Researcher: The target is a putative NrdI-like protein from Weissella, possibly a single domain of it, and the binder is a nanobody. Both are numbered sequentially along the chain, without an antibody numbering scheme.

Target: MKVRLLYTSISGNTRSFVNHLVTYATERDDLTFEAVEISDASFDQDETAPFFAFVPTYLDGGNGIDNGVKEIMTNALADQISYGDNRQHLLGIVGSGNKNFNAQYILTARRYAVAFQAPVIASYELRGTPRDIETVYAAISQRLLEAGYQ

Starting nanobody: QVQLVESGGGLVQAGGSLRLSCAASGRTDSIKYMGWFRQAPGKEREIVGAIEVDLRVTYYADSVRGRVTISRDYAQNTVYLQMNSLKPEDTAVYYCAAHTGVLSSFLDLGSEADYWGQGTQVTVSS

Backbone model:
Amino acid sequence: MKVRLLYTSISGNTRSFVNHLVTYATERDDLTFEAVEISDASFDQDETAPFFAFVPTYLDGGNGIDNGVKEIMTNALADQISYGDNRQHLLGIVGSGNKNFNAQYILTARRYAVAFQAPVIASYELRGTPRDIETVYAAISQRLLEAGYQ
Amino acid sequence: QVQLVESGGGLVQAGGSLRLSCAASGRTDSIKYMGWFRQAPGKEREIVGAIEVDLRVTYYADSVRGRVTISRDYAQNTVYLQMNSLKPEDTAVYYCAAHTGVLSSFLDLGSEADYWGQGTQVTVSS
């Protein structure tokens, strides 16, 4: 089954994680992932098959409790999800962040979940670990089953 | 602090159109959500629609879906509510709201909003 992974990457951490996830999937002969990096240079494109969004959270300032935080983000990924009927095919969001930000952990992914009415199905910190790869793969597999794919 | 000022209300005939404006001033860079609410005489205040300002994603209540559009002018920090095909049932005081935190749903904006405008009257005659 072919599944698209749409992502944006500010520092390269998300790109690294997604590339490792794609490699992991090829070894299992079950899901085939197609990774698509979305940037300001990307053209709007129709998504007609199930896809997942990988949303990094980058914060400038904040103590993770009650002070203002400045999110560093681009609009490109949100614009792509909003394009045409694409949001109807968004099955879930994978968030990345840093748990040192406490209540602000994966803030940007949480905002995507509200905006697009899609669940955050998994999260990981920074570049992720091999266990994070396994966990995210399982979460995607489970979400596809819940949505009636397989 | 944030101040919200609504304008553009008035009297309009059924089937007509009206555009409301909500100008935000002050420390507006922390605003994550803005929305429109209305309250008719004898009824509870209800959401009309909202926008996630940085992601530019809108939500509309079922009672107005297809008849209203929310848009934002980032240069003027202004959010608009375009209302078309107006009905007498749309008669209400319309309020602008803004929130600086994260919501669990657009529907929570009404209970969580940090700032409210004073409201503008819309009257739709038959």

How does the starting design sit?

Modeller: All the structures and outcomes here are computed, not measured. The three CDR loops meet a largely helical face of the target. In CDR2, Glu52 and Asp54 form salt bridges with the target's Arg111, while Leu55 and Val57 lie against mostly nonpolar surface. From CDR1, Lys32 rests on that same arginine despite their like charges, and Tyr33 meets the target's Val114. CDR3 sets Val102 against the target's Leu107 and Phe106 against its Ala115.

Researcher: The first trial is Leu55Phe, in CDR2. How does it fare?

Modeller: It comes out far behind the starting design in the prediction. Leu55 nestles against the target's Ala78, Arg111 and Tyr112, and with phenylalanine there is no reliable docking. A broad, rigid ring may not fit the space that leucine fills.

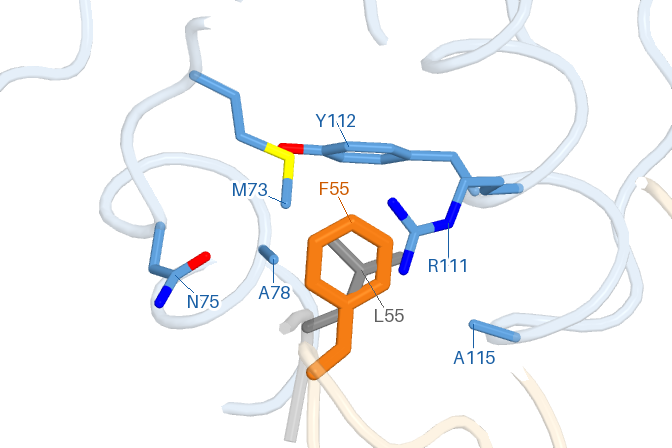
Leu55Phe near the target's Ala78, Arg111 and Tyr112, with the old side chain gray, the new one orange and target residues blue. Throughout, dashed lines are the polar contacts of just the one model drawn; some don't hold up in repeat predictions, and the text doesn't count them.

Researcher: What about Ser104Trp, in CDR3?

Modeller: The prediction puts it far behind. Ser104 only grazes the target's Val114, and the tryptophan variant has no dependable placement. A light contact does not guarantee spare room, and the indole may crowd the target or its own loop.

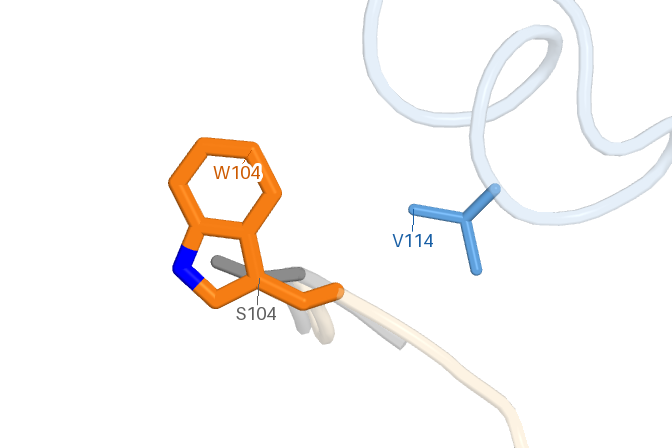
Ser104Trp beside the target's Val114.

Researcher: And Tyr33Trp, in CDR1?

Modeller: That comes out far behind too. Tyr33 leans on the target's Val114, whereas with tryptophan the binder's position becomes uncertain. The side chain stays aromatic, so the extra bulk or the missing hydroxyl could be responsible.

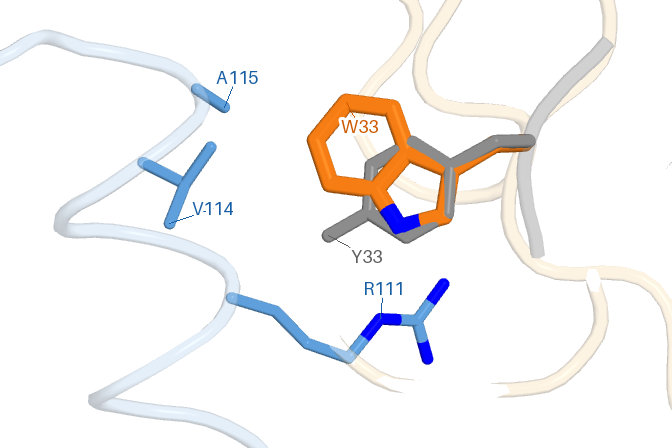
Tyr33Trp with the target's Arg111, Val114 and Ala115.

Researcher: What does Arg56Ser do in CDR2?

Modeller: It falls far behind in the prediction. Arg56 just brushes the target's Asn75, yet the serine variant yields no trustworthy complex. So faint a contact doesn't explain the result.

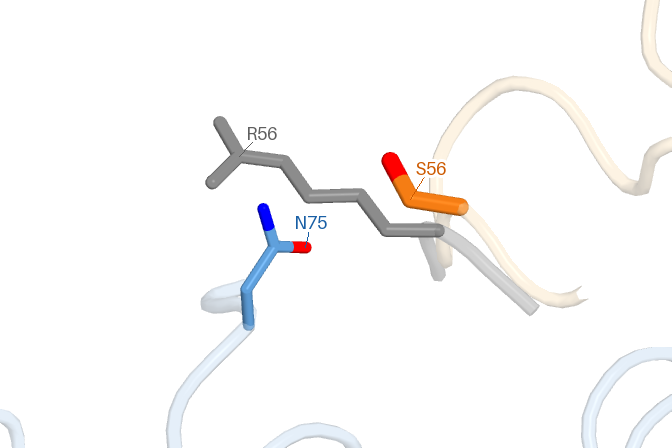
Arg56Ser next to the target's Asn75.

Researcher: How does Phe106Ser, in CDR3, compare?

Modeller: It comes out behind. The phenylalanine ring covers the target's Ala115, while serine only skims its Val114. Elsewhere, the binder's Thr58 gains a backbone hydrogen bond to the target's Arg87, and the binder's Leu103 settles against Val114. Those gains apparently don't make up for the lost nonpolar cover.

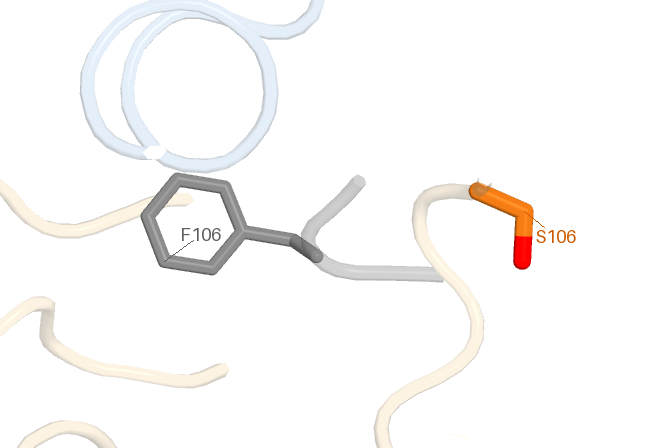
Phe106Ser, with the old binder laid onto the new pose and no target residue close enough to be drawn.

Researcher: Next is Leu103Trp, in the same loop.

Modeller: In the prediction it ends up far behind. Leu103 makes only glancing contact with the target's Val114, and tryptophan leaves the binding arrangement unresolved. As at position 104, the large ring system may be more than this part of CDR3 can accommodate.

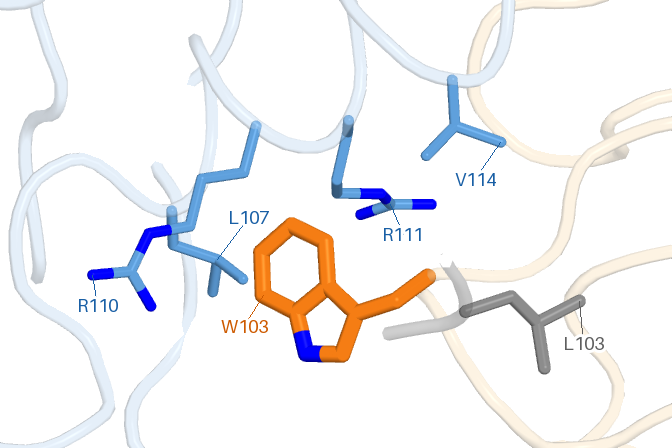
Leu103Trp with the target's Leu107, Arg110, Arg111 and Val114.

Researcher: What happens with Leu55Met?

Modeller: It comes out far behind. Leucine's fit against the target's Ala78, Arg111 and Tyr112 gives way to an uncertain docking. Methionine is nonpolar and similar in volume, but longer and unbranched. Taken with phenylalanine, it suggests that shape matters here as well as hydrophobicity.

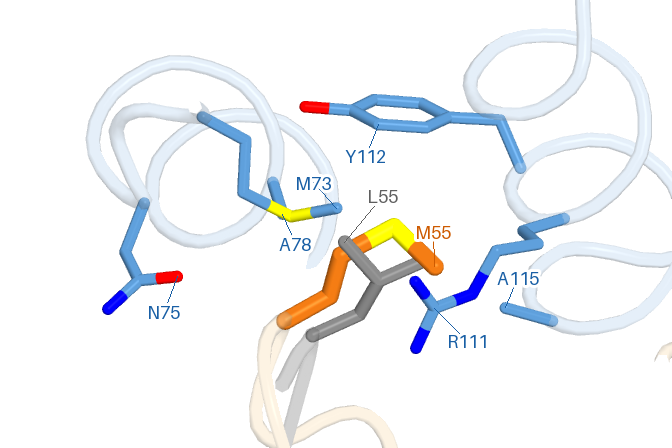
Leu55Met among the target's Met73, Ala78, Arg111 and Tyr112.

Researcher: And Asp54Ile, in CDR2?

Modeller: The prediction leaves it far behind. Asp54 lies against the target's Arg111 and forms a salt bridge with it, but is also near the like charge of the target's Glu71. Isoleucine can neither repel the one nor pair with the other, and no convincing complex emerges. The salt bridge is probably worth more than the repulsion costs.

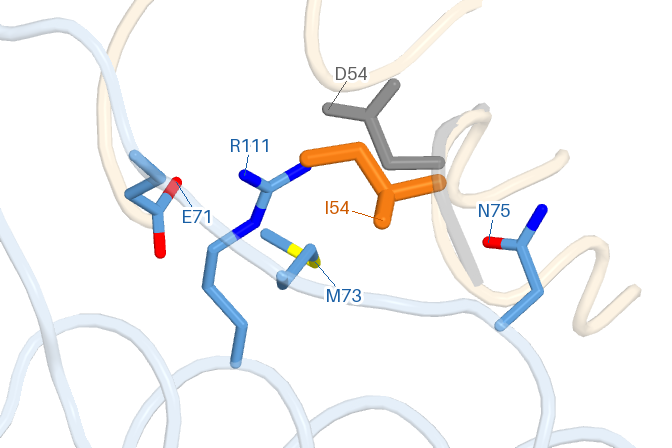
Asp54Ile near the target's Glu71, Met73 and Arg111, with the variant laid onto the earlier design's pose.

Researcher: Where does Phe106Ile land?

Modeller: It comes out behind in the prediction. Isoleucine rests on the target's Val114 in place of the ring's contact with Ala115, and the binder's Leu103 also closes onto Val114. Both serine and isoleucine give up Ala115, so the reach of an aromatic ring may be what counts.

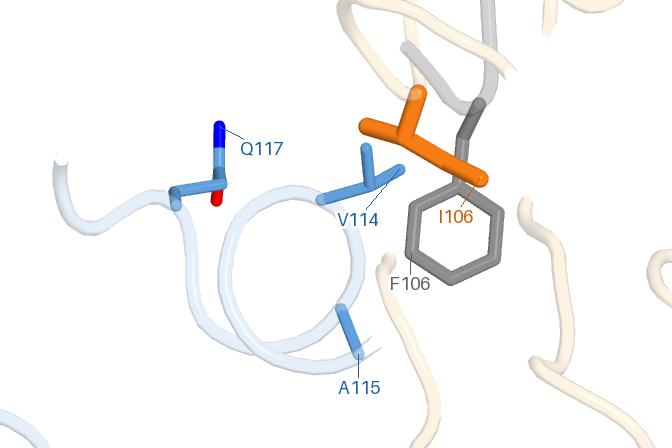
Phe106Ile with the target's Val114, Ala115 and Gln117.

Researcher: What about Ser104Asn?

Modeller: It comes out about level, so the starting design remains the best design so far. Asparagine grazes the target's Val114 just as serine does. The position seems to accept a modest polar side chain, though not the bulk of tryptophan.

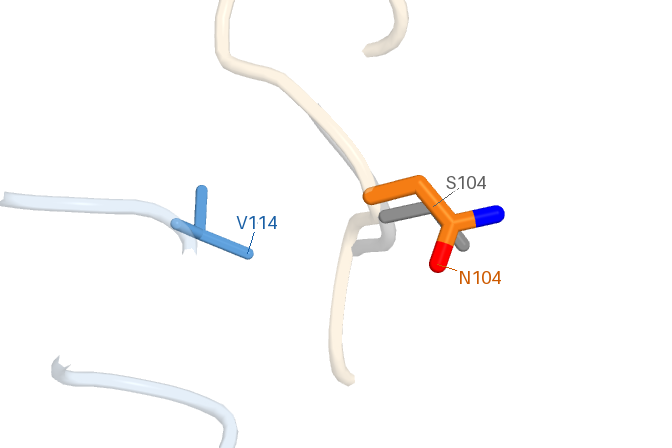
Ser104Asn beside the target's Val114.

Researcher: How does Asp54Leu do?

Modeller: This one is far behind in the prediction. Leucine resembles aspartate in outline but cannot form its salt bridge with the target's Arg111, and the binder finds no reliable placement. Two differently shaped nonpolar replacements faring alike points toward a need for the carboxylate.

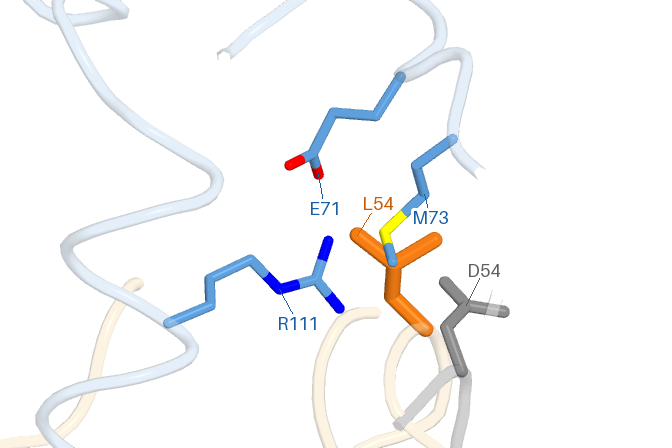
Asp54Leu with the target's Glu71, Met73 and Arg111.

Researcher: And Leu55Arg?

Modeller: It also comes out far behind. Leucine's contacts with the target's Ala78, Arg111 and Tyr112 are replaced by no dependable arrangement. A positive charge beside Arg111 could be unfavorable, but the neutral replacements lose heavily too, so the simplest shared explanation is the loss of leucine's compact, branched shape.

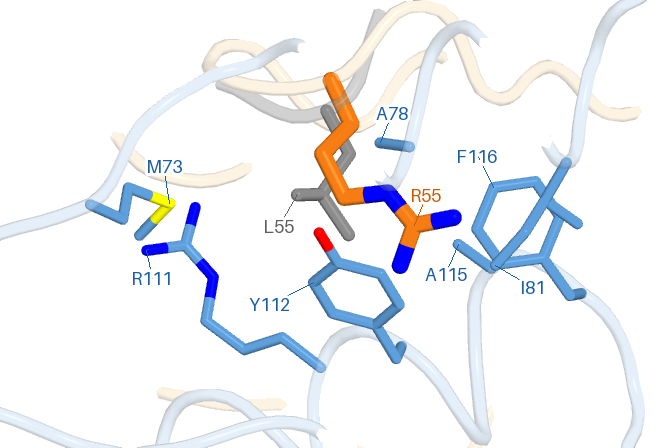
Leu55Arg near the target's Ala78, Arg111, Tyr112 and Phe116, with the variant laid onto the earlier design's pose.

Researcher: What does His99Gln, in CDR3, do?

Modeller: It comes out ahead in the prediction and becomes the best design so far. Neither histidine nor glutamine keeps a steady contact with the target, but the binder's Val102 now also presses against the target's Arg111. The effect is presumably indirect, perhaps through a change in how CDR3 sits.

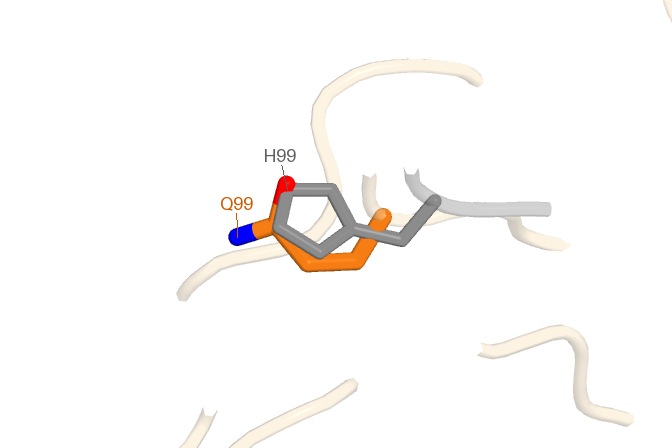
His99Gln, with no target residue close enough to be drawn.

Researcher: With Gln99 carried forward, how does Glu52Asp in CDR2 fare?

Modeller: The prediction puts it ahead, making His99Gln+Glu52Asp the best design so far. Glutamate both lies along the target's Arg111 and forms a salt bridge with it, while the shorter aspartate keeps just the salt bridge.

The contacts of CDR1 shift as well. The binder's Ser30 now meets the target's Gly68, and Lys32 gains a hydrogen bond to the backbone of the target's Val69 and another from its own backbone to Arg111. In exchange, Lys32 leaves the target's Leu107, and Tyr33 leaves its Val114. The shorter acid may let CDR1 seat more favorably while preserving the charge pair.

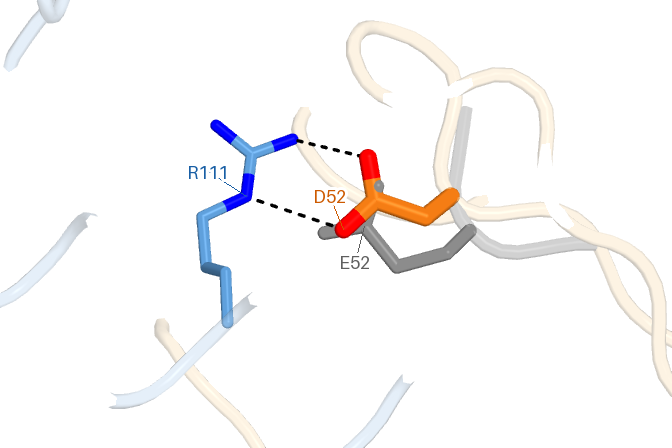
Glu52Asp with the target's Arg111.

Researcher: On that double mutant, what about Val102Gly in CDR3?

Modeller: It comes out far behind. Val102 is tucked against the target's Leu107, Arg110 and Arg111, and glycine holds no lasting contact. The binder's Ser30 also loses the target's Gly68, and Lys32 loses its hydrogen bond to Val69. Arginine has a nonpolar stem that suits valine, so removing the side chain probably leaves a gap, and glycine may loosen the loop too.

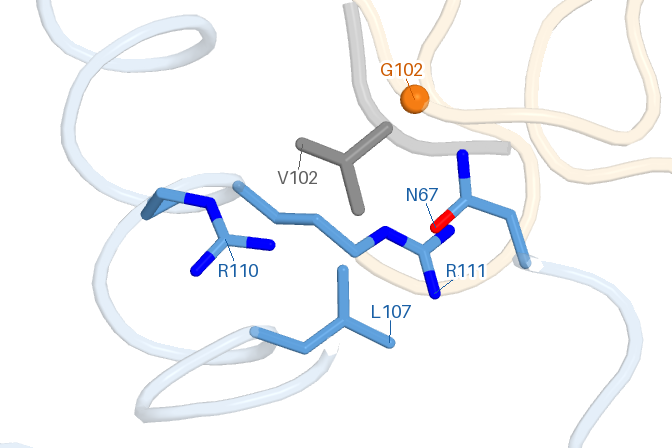
Val102Gly with the target's Asn67, Leu107, Arg110 and Arg111.

Researcher: And Arg56Ser again, now on the double mutant?

Modeller: It falls behind in the prediction, though by less than it does on the starting design. Arginine's faint touch on the target's Asn75 disappears, and serine makes no steady contact. Losing on both backgrounds suggests that Arg56 contributes something the contacts don't reveal.

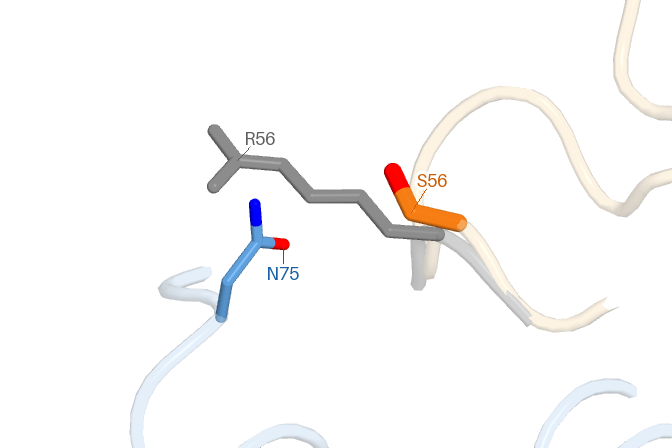
Arg56Ser on the double mutant, next to the target's Asn75.

Researcher: How does Phe106Trp compare?

Modeller: It comes out about even with the best design so far and is not carried forward. Phe106 by now lies on the target's Val114 and Ala115. Tryptophan keeps both, reaches the target's Gln117 and adds a hydrogen bond to the backbone of Val114, with no clear predicted gain. That fits the idea that an aromatic ring covering Ala115 is enough.

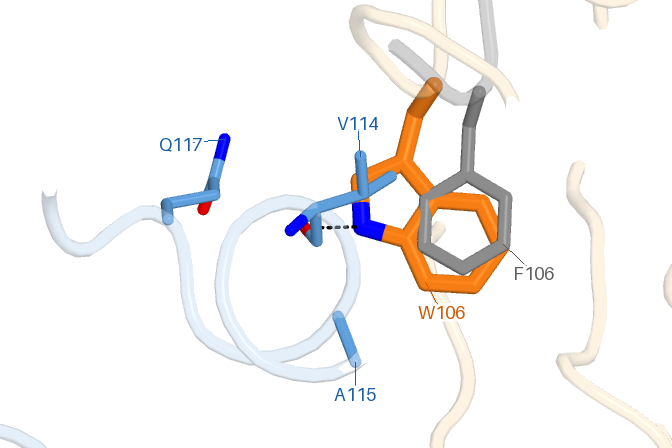
Phe106Trp with the target's Val114, Ala115 and Gln117.

Researcher: Which design is best overall?

Modeller: His99Gln+Glu52Asp comes out far ahead of the starting design in the prediction. Its modelled interface is moderately confident, and whether it really binds is unknown.

Final nanobody: QVQLVESGGGLVQAGGSLRLSCAASGRTDSIKYMGWFRQAPGKEREIVGAIDVDLRVTYYADSVRGRVTISRDYAQNTVYLQMNSLKPEDTAVYYCAAQTGVLSSFLDLGSEADYWGQGTQVTVSS

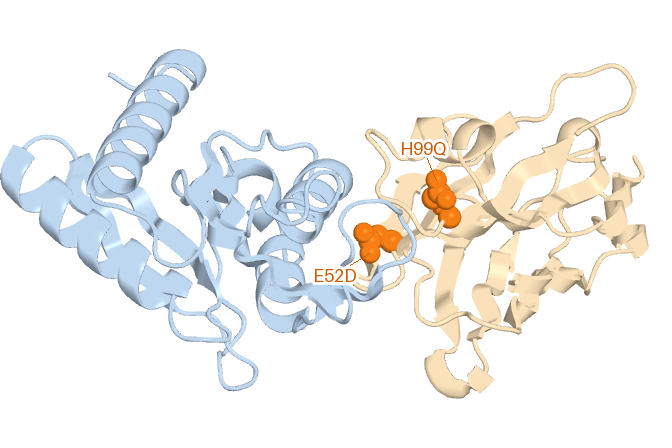
The whole final complex, with the target pale blue, the binder pale orange and the side chains changed by His99Gln+Glu52Asp as orange spheres.

Researcher: So what does this target want from a binder?

Modeller: The predictions favor a binder built around the target's Arg111. Acids at binder positions 52 and 54 pair with its charge, with aspartate preferred to glutamate at 52. The binder's Lys32 lies against that arginine and hydrogen-bonds to the backbone of the target's Asn67 and Val69.

Around this core, they favor closely fitted nonpolar side chains. Leucine at 55 meets the target's Ala78, Arg111 and Tyr112, valine at 102 meets its Leu107, Arg110 and Arg111, and phenylalanine or tryptophan at 106 covers its Val114 and Ala115. The binder's Val57 rests on the target's Ala115 and Phe116, although no trial tests it. Glutamine at 99 and arginine at 56 are favored despite little or no direct contact.

The predictions argue against tryptophan at binder positions 33, 103 and 104, nonpolar replacements for Asp54, and swapping Leu55 for a ring or a longer chain. They also disfavor trimming Arg56, Val102 or Phe106 to something smaller.